# Fitting a nanobody to a quinone methyltransferase

A surface that mixes aromatic rings, charged side chains and exposed backbone poses an awkward problem: a binder has to cover the greasy parts without stranding polar groups away from water. The site on this target, demethylmenaquinone methyltransferase / 2-methoxy-6-polyprenyl-1,4-benzoquinol methylase, offered that mixture across a helical face and neighbouring strands and loops.

Target sequence: MNRLLRPSHWPKTIPTLTLEQQRIRDDFMRHWLEVLPNRFGIIEEFNHGYPLSTFKPGCRTLEIGAGLGAHLRFEKLDQQEYTALELRAELANALAAKFPGVRALVGDCQKHIDAPDRYFDRVLAIHVLEHLPDLPRALDEIKRVLKPNGFFSVLIPCEGGLAYTLARNISARRIFEQRYKQSYDWCIASEHINVPSEILPELRARFRVVHQTHFPLWLPIMTANLVIGLTLTRGS

Starting nanobody: QLQLVESGGGLVQAGGSMRLSCAASGTIEYAFVGWHRQAPGKQRELVAKIFLSLAGYDDSVKGRFTISRDNTKNTVYLQMNSLKVEDTAVYYCAAGPPAEGFDTYWGQGTQVTVSS

Structure prediction before any mutation:
Amino acid sequence: MNRLLRPSHWPKTIPTLTLEQQRIRDDFMRHWLEVLPNRFGIIEEFNHGYPLSTFKPGCRTLEIGAGLGAHLRFEKLDQQEYTALELRAELANALAAKFPGVRALVGDCQKHIDAPDRYFDRVLAIHVLEHLPDLPRALDEIKRVLKPNGFFSVLIPCEGGLAYTLARNISARRIFEQRYKQSYDWCIASEHINVPSEILPELRARFRVVHQTHFPLWLPIMTANLVIGLTLTRGS
Amino acid sequence: QLQLVESGGGLVQAGGSMRLSCAASGTIEYAFVGWHRQAPGKQRELVAKIFLSLAGYDDSVKGRFTISRDNTKNTVYLQMNSLKVEDTAVYYCAAGPPAEGFDTYWGQGTQVTVSS
């Protein structure tokens, strides 16, 4: 009898949401992006400061999943060629209006990034990879558009850790359940589908990790930290 | 290449204070910068670390040491208070610069000697 190792199955199947659930999830994501910068200053300092470590004047930068542009206010936009990729046309249009110097693209990094091979010096994914049902396909596209000497910056939550679970229950769950009068569980199950134990092997398969850190304790203790920061290169 | 130069070490009595400086040849605004120390016969250990405004400390120095930075001078400081004889070591500044693949660059070290 063979014991089978259970590989991660890609692409993952996301739970089918009703149309009303899809509307609630989309409204909550927009609401959460507006609330987060005002409530979690030191976490936001880390989330948006960590990717700045790869900045150089004159670089070409791609941000994947830019949302409402929360990261852009931390970037030296006048010293780089900045492209933001967002899945939803509504968000990309709002971002382009707010930041006219930024090239806003509508697209799905899990299918195709509309950019040449080896084009970007920096690619940023700030709390994005945990949402992607076809993470390997997205990472293959990110690798394709990254220059050989370029850097890929990643921030992901310590999903499954005690401190992260408690912080989520105190903040996001309370806001969601008060606002929509429904359990947060179906929403988070549809949004945070990838955990660090699934994400990190896929990153290491495609990139070389040149720096990794954990916040707030600076130690690699999942249960006590909220965010993992990584900086990666193509390796080849 | 980023160059780091430590200064401010010397001889101090137990219970005293001392401030170390680490001057960088280029911007360290978005780098991790740390102070390490190596006591005689011991391995080098991280003492304090700073990234942006976020600081962390080894338990042996919490409440006594403070790391800070001045980005206009590209300098990181280690304020050492309530010094103990066991703090005697060579103190090294290290940084992971943004442009060089996060290789750690090291200063030459500065001697701190705490006399009883």

In each round, a script made substitutions in the best design so far, called the template. All structures and binding effects came from computation rather than experiment. Numbering is sequential along each chain, not by an antibody scheme, and substituted residues always belong to the binder.

Round 1. Leu52Lys replaced a CDR2 leucine that lay against Glu45 and Gly49 on the target helix. The variant's predicted affinity decreased sharply. No reliable binding pose emerged. Lysine might seem a natural partner for glutamate, but the leucine's nonpolar contact was probably worth more than a charge here.

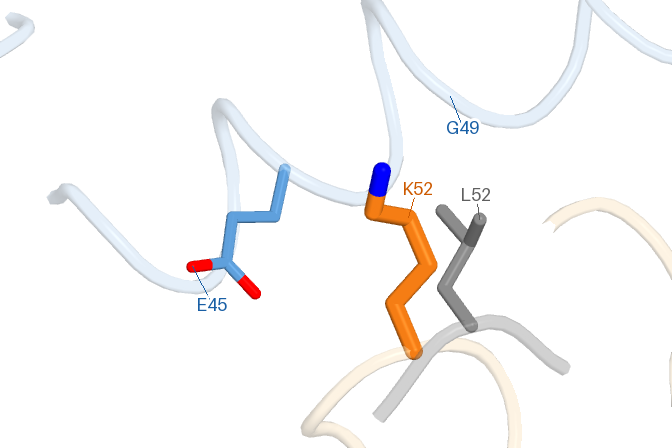
Leu52Lys beside target Glu45 and Gly49, with the old side chain in gray, the new one in orange and target residues in blue. The close-ups each come from a single predicted structure, whose polar contacts are dashed; the description keeps to bonds found in a majority of the models.

Round 2. Ala31Tyr + Phe32Pro + Pro98Ile + Phe102Gly altered CDR1 and CDR3. Phe32 had touched target Tyr50, His211 and Thr213, Pro98 had met target Ser53, Phe102 had grazed target His211, and Ala31 had no stable contact. Per the model, binding moved far downward, and the complex became uncertain. Trading a well-placed ring for a backbone-constraining proline was a plausible cause, though it was not tested alone.

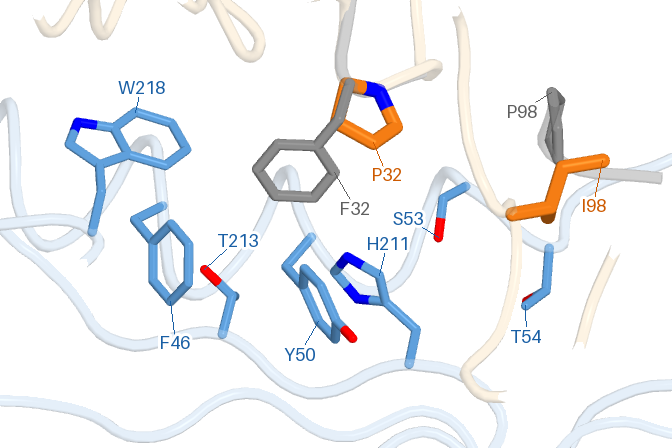
Pro98Ile and Phe32Pro, overlaid on the earlier pose, near target Tyr50, Ser53, His211 and Thr213.

Round 3. Pro98Asp changed only the CDR3 proline resting on target Ser53. Modeling suggested that the binder lost much of its affinity. With no dependable pose there were no new contacts to read, but a carboxylate may have been costly to strip of water at this spot.

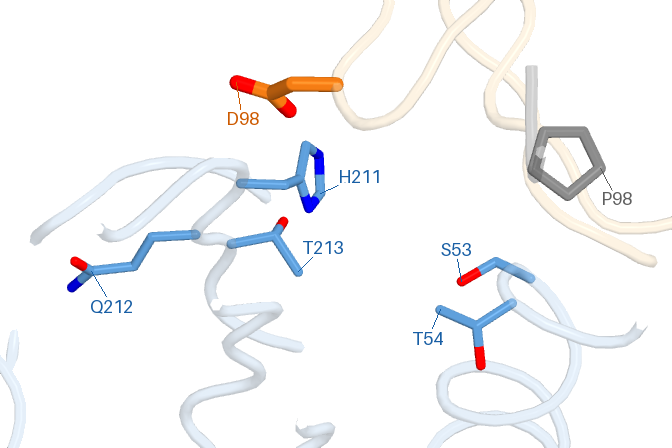
Pro98Asp, overlaid on the earlier pose, near target Ser53, Thr54 and His211.

Round 4. Gly96Thr added a side chain at a CDR3 position with no consistent target contact. What it did was boost predicted binding, and the variant became the template. The threonine only brushed target His211, too little to explain the gain. Its branched side chain may have steadied the loop.

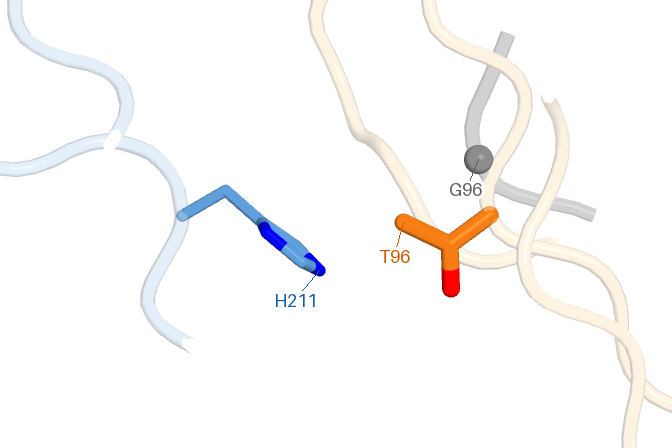
Gly96Thr beside target His211.

Round 5. Phe32Leu + Leu52Lys + Leu54Ile + Tyr57Ile changed four contact residues. Phe32 and Leu52 had the partners already described, Leu54 lay against target Glu45, Phe46, Phe215 and Leu217, and Tyr57's backbone hydrogen-bonded to target Trp218. Computed affinity fell steeply, leaving no trustworthy pose. Leu52Lys had done as much alone, so this said little about the others.

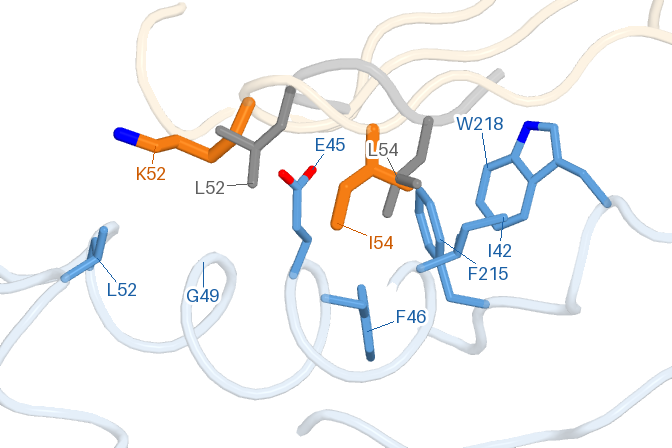
Leu54Ile and Leu52Lys near target Glu45, Phe46, Gly49 and Phe215.

Round 6. Ser53Thr added a methyl group to a CDR2 serine that hydrogen-bonded to target Glu45 through both backbone and side chain. Modelled binding moved neither up nor down, and the template kept serine. Threonine preserved both bonds and added some packing on that glutamate, suggesting that the shared hydroxyl mattered more than the extra carbon.

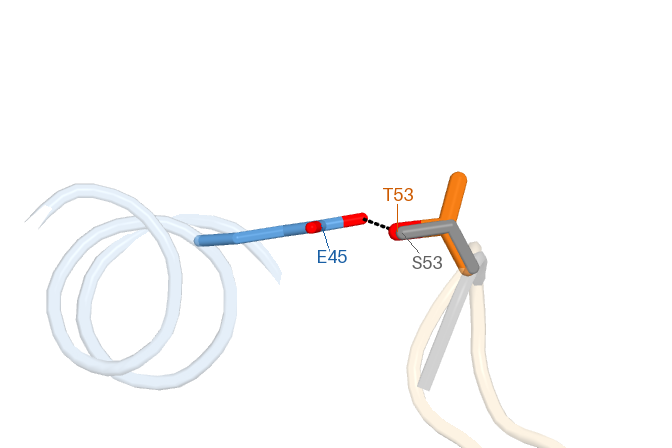
Ser53Thr beside target Glu45.

Round 7. Ile50Val shortened a CDR2 residue in marginal contact with target Leu217. The binder was predicted to retain its affinity, and the template stood. Valine made the same glancing contact, so the missing carbon had probably contributed little.

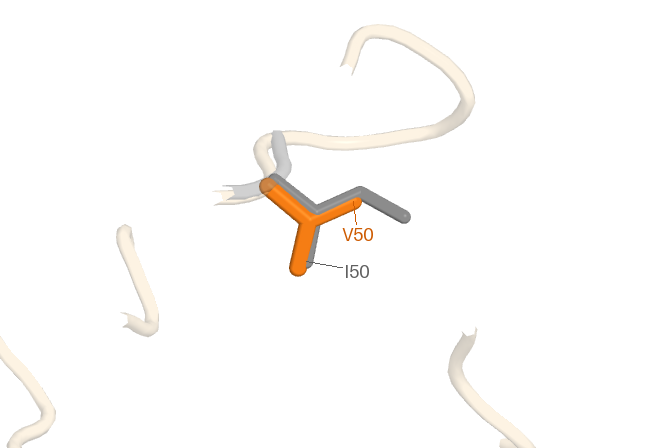
Ile50Val, with no target residue close enough to draw.

Round 8. Phe32His + Phe51Met + Leu52Asn + Asp58Met revisited two positions and added two in CDR2: Phe51 had covered target Phe46, Gly49 and Tyr50, while Asp58 had touched target Trp218. The combination reduced predicted binding. Histidine and methionine both still reached target Tyr50, and asparagine hydrogen-bonded to the backbone of target Gly49, but Met58 had no steady partner. Elsewhere, binder Ser53 lost its backbone bond to target Glu45, and binder Leu54 left target Phe215. New contacts, including a salt bridge from binder Glu29 to target Lys76, apparently could not compensate.

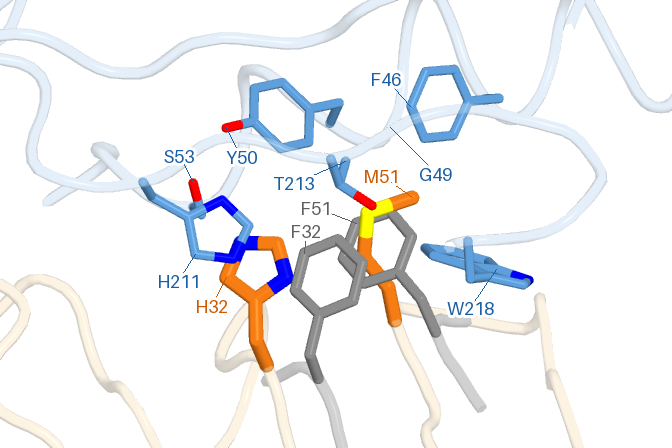
Phe51Met and Phe32His among target Phe46, Tyr50, His211 and Trp218.

Round 9. Leu54Ile moved the branch point of the side chain lying against target Glu45, Phe46, Phe215 and Leu217. Predicted affinity was maintained, and leucine stayed. Isoleucine exchanged target Glu45 for Ile42 and kept the other three, so this greasy patch seemed to accept either shape.

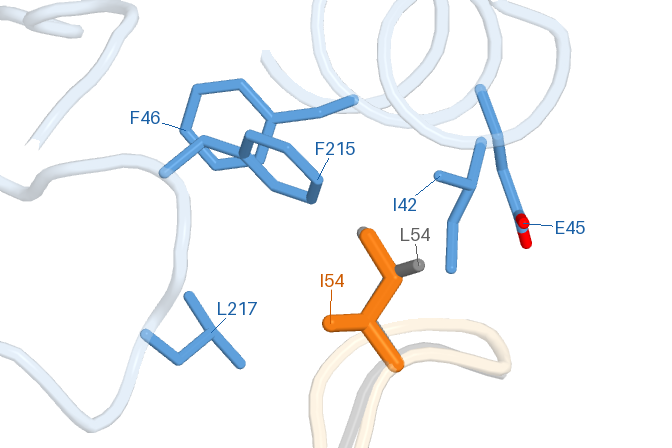
Leu54Ile among target Ile42, Glu45, Phe46, Phe215 and Leu217.

Round 10. Phe102Gly removed a CDR3 ring that, in the current template, rested on target Val210, His211 and Thr231. Per the model, binding moved upward, and the substitution was carried forward. Glycine formed a backbone-to-backbone hydrogen bond with target Val210. Binder Pro98 also gained contact with target Tyr50 and His211, and binder Phe32 with target Leu217. Losing bulk probably let the loop settle closer to the strand, a benefit that had been invisible in round 2.

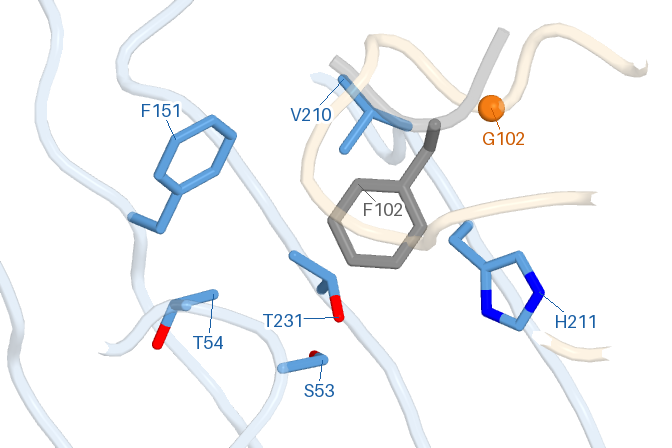
Phe102Gly near target Val210, His211 and Thr231.

Round 11. Lys49Arg + Pro97Val + Pro98Ile + Asp103Pro spanned CDR2 and CDR3. Lys49 had leaned on target Trp218 and Pro98 on target Tyr50, Ser53 and His211, while the other two had no lasting contacts. Modeling suggested that the binder gained affinity, and all four entered the template. Arginine stayed against target Trp218 and hydrogen-bonded to its backbone, isoleucine extended the proline's contacts to target Thr231, and Val97 and Pro103 remained off the interface. Binder Glu29 formed a salt bridge with target Lys76 and binder Tyr30 reached target Phe55 and Lys76, although binder Phe32 and Phe51 shed some packing. No single substitution could be credited.

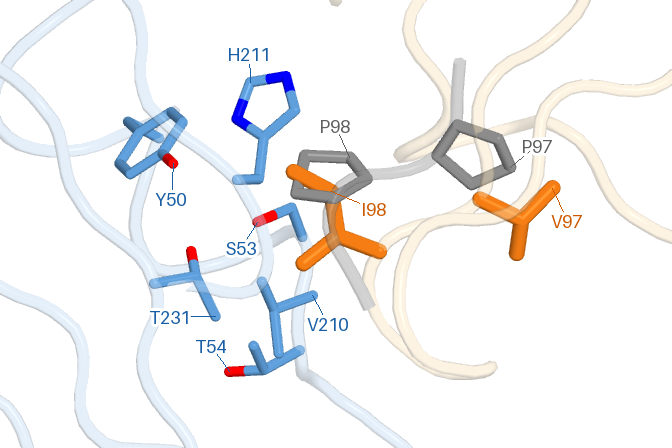
Pro98Ile and Pro97Val near target Tyr50, Ser53, His211 and Thr231.

Round 12. Phe51Gln put an amide in place of the ring now covering target Gly49, Tyr50 and Ser53. Its computed effect was to reduce binding. Glutamine hydrogen-bonded to the backbone of target Gly49, but the ring's packing disappeared, as did binder Leu54's contact with target Phe215 and binder Ala99's bond to target Lys56. One polar bond seemed a poor trade for a broad nonpolar face.

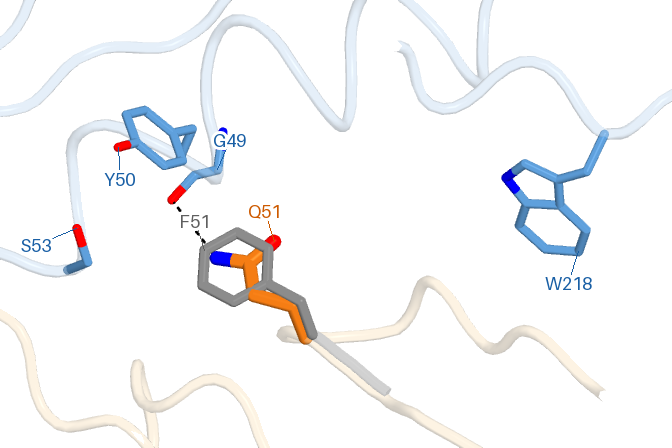
Phe51Gln near target Gly49, Tyr50 and Ser53.

Round 13. Ala99Val enlarged a CDR3 residue that touched target Thr54 and Lys56 and made backbone hydrogen bonds to target Ser53 and Lys56. Expected affinity was about unchanged, so alanine remained. Valine kept the packing and the bond to the target Ser53 backbone but lost the other bond. Extra bulk apparently offered no net benefit.

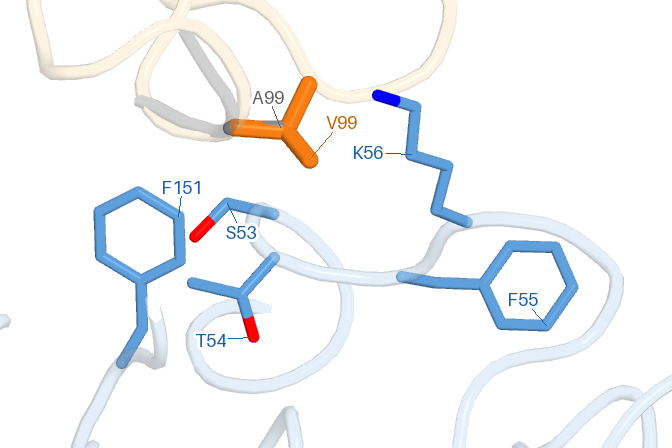
Ala99Val beside target Ser53, Thr54 and Lys56.

Round 14. Ile50Val returned on the newer template, where the isoleucine had no regular target contact. Modelled binding moved neither way, and the substitution was not kept. Valine also stayed clear of the target, consistent with a peripheral position, although binder Leu54 picked up target Ile42.

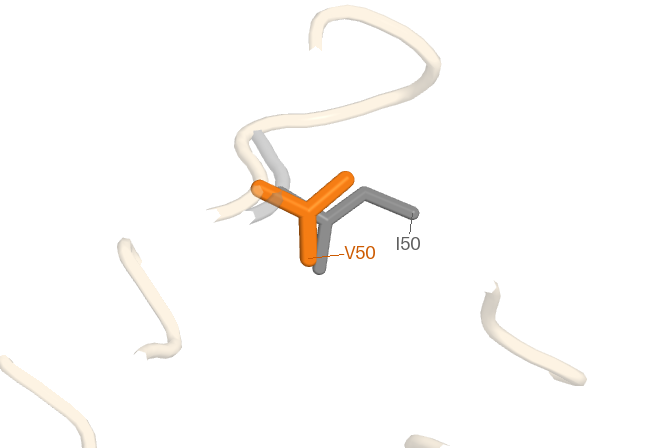
Ile50Val on the newer template, with no target residue near enough to show.

Round 15. Tyr30Asn replaced a CDR1 ring spanning target Leu52, Ser53, Phe55 and Lys76. Modeling suggested that the binder lost affinity. Asparagine still touched the first two and hydrogen-bonded to the backbone of target Leu52, but it no longer reached target Phe55 or Lys76. The ring's reach probably counted for more than the new bond.

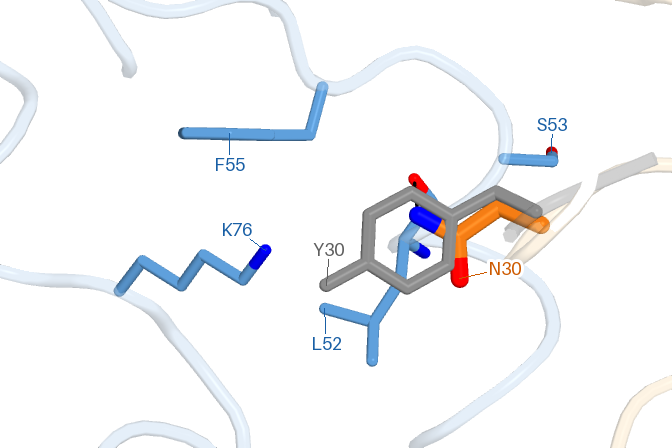
Tyr30Asn near target Leu52, Ser53, Phe55 and Lys76.

Round 16. Phe32Trp + Arg49Ala + Phe51Asn + Ile98Leu changed the arginine bonded to target Trp218 and three residues surrounding target Tyr50. What this did was cut predicted binding severely. The model could not place the binder with confidence, so the cause stayed unresolved, though removing the Phe51 ring had already hurt in round 12.

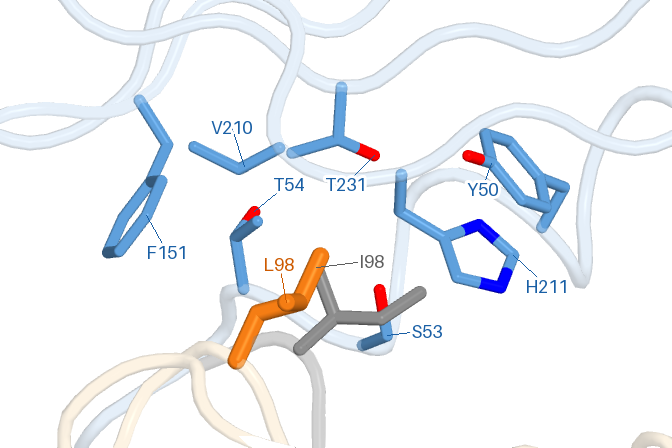
Ile98Leu near target Tyr50, Ser53, His211 and Thr231.

Round 17. Phe51Val swapped the ring over target Gly49, Tyr50 and Ser53 for a small nonpolar side chain. The variant's predicted affinity decreased greatly. Valine made no persistent target contact, suggesting that hydrophobicity was of little use without the length to reach the helix.

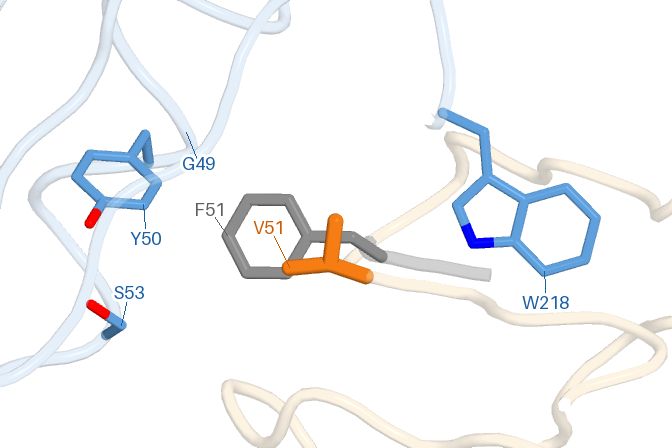
Phe51Val near target Gly49, Tyr50 and Ser53.

The best design was the template from round 11, predicted to bind far better than the start. It carried Lys49Arg + Gly96Thr + Pro97Val + Pro98Ile + Phe102Gly + Asp103Pro.

Final nanobody: QLQLVESGGGLVQAGGSMRLSCAASGTIEYAFVGWHRQAPGKQRELVARIFLSLAGYDDSVKGRFTISRDNTKNTVYLQMNSLKVEDTAVYYCAATVIAEGGPTYWGQGTQVTVSS

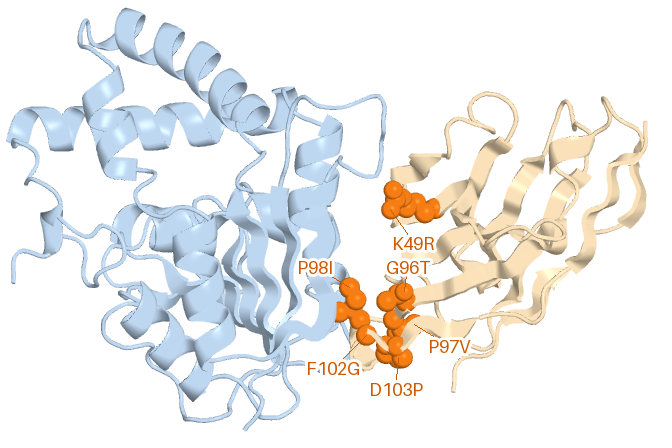
The final complex, with the target in pale blue, the binder in pale orange and side chains that differ from the start as orange spheres.

The predictions favored a binder that covered the target helix with aromatic rings at positions 30 and 51, supported by Phe32 and Ile98 against target Tyr50 and His211. They also favored leucine at binder position 52, and leucine or isoleucine at 54 beside target Phe46 and Phe215. Polar contacts bordered this packing: serine or threonine at binder position 53 for target Glu45, Arg49 for the backbone of target Trp218, and Glu29 for target Lys76. In CDR3, the model preferred threonine at 96 and glycine at 102, and accepted alanine or valine at 99, whose backbone bonded to target Ser53. The changes to avoid, by these predictions, were lysine at 52, aspartate at 98, and smaller side chains in place of the rings at 30 and 51, even when they offered a new hydrogen bond.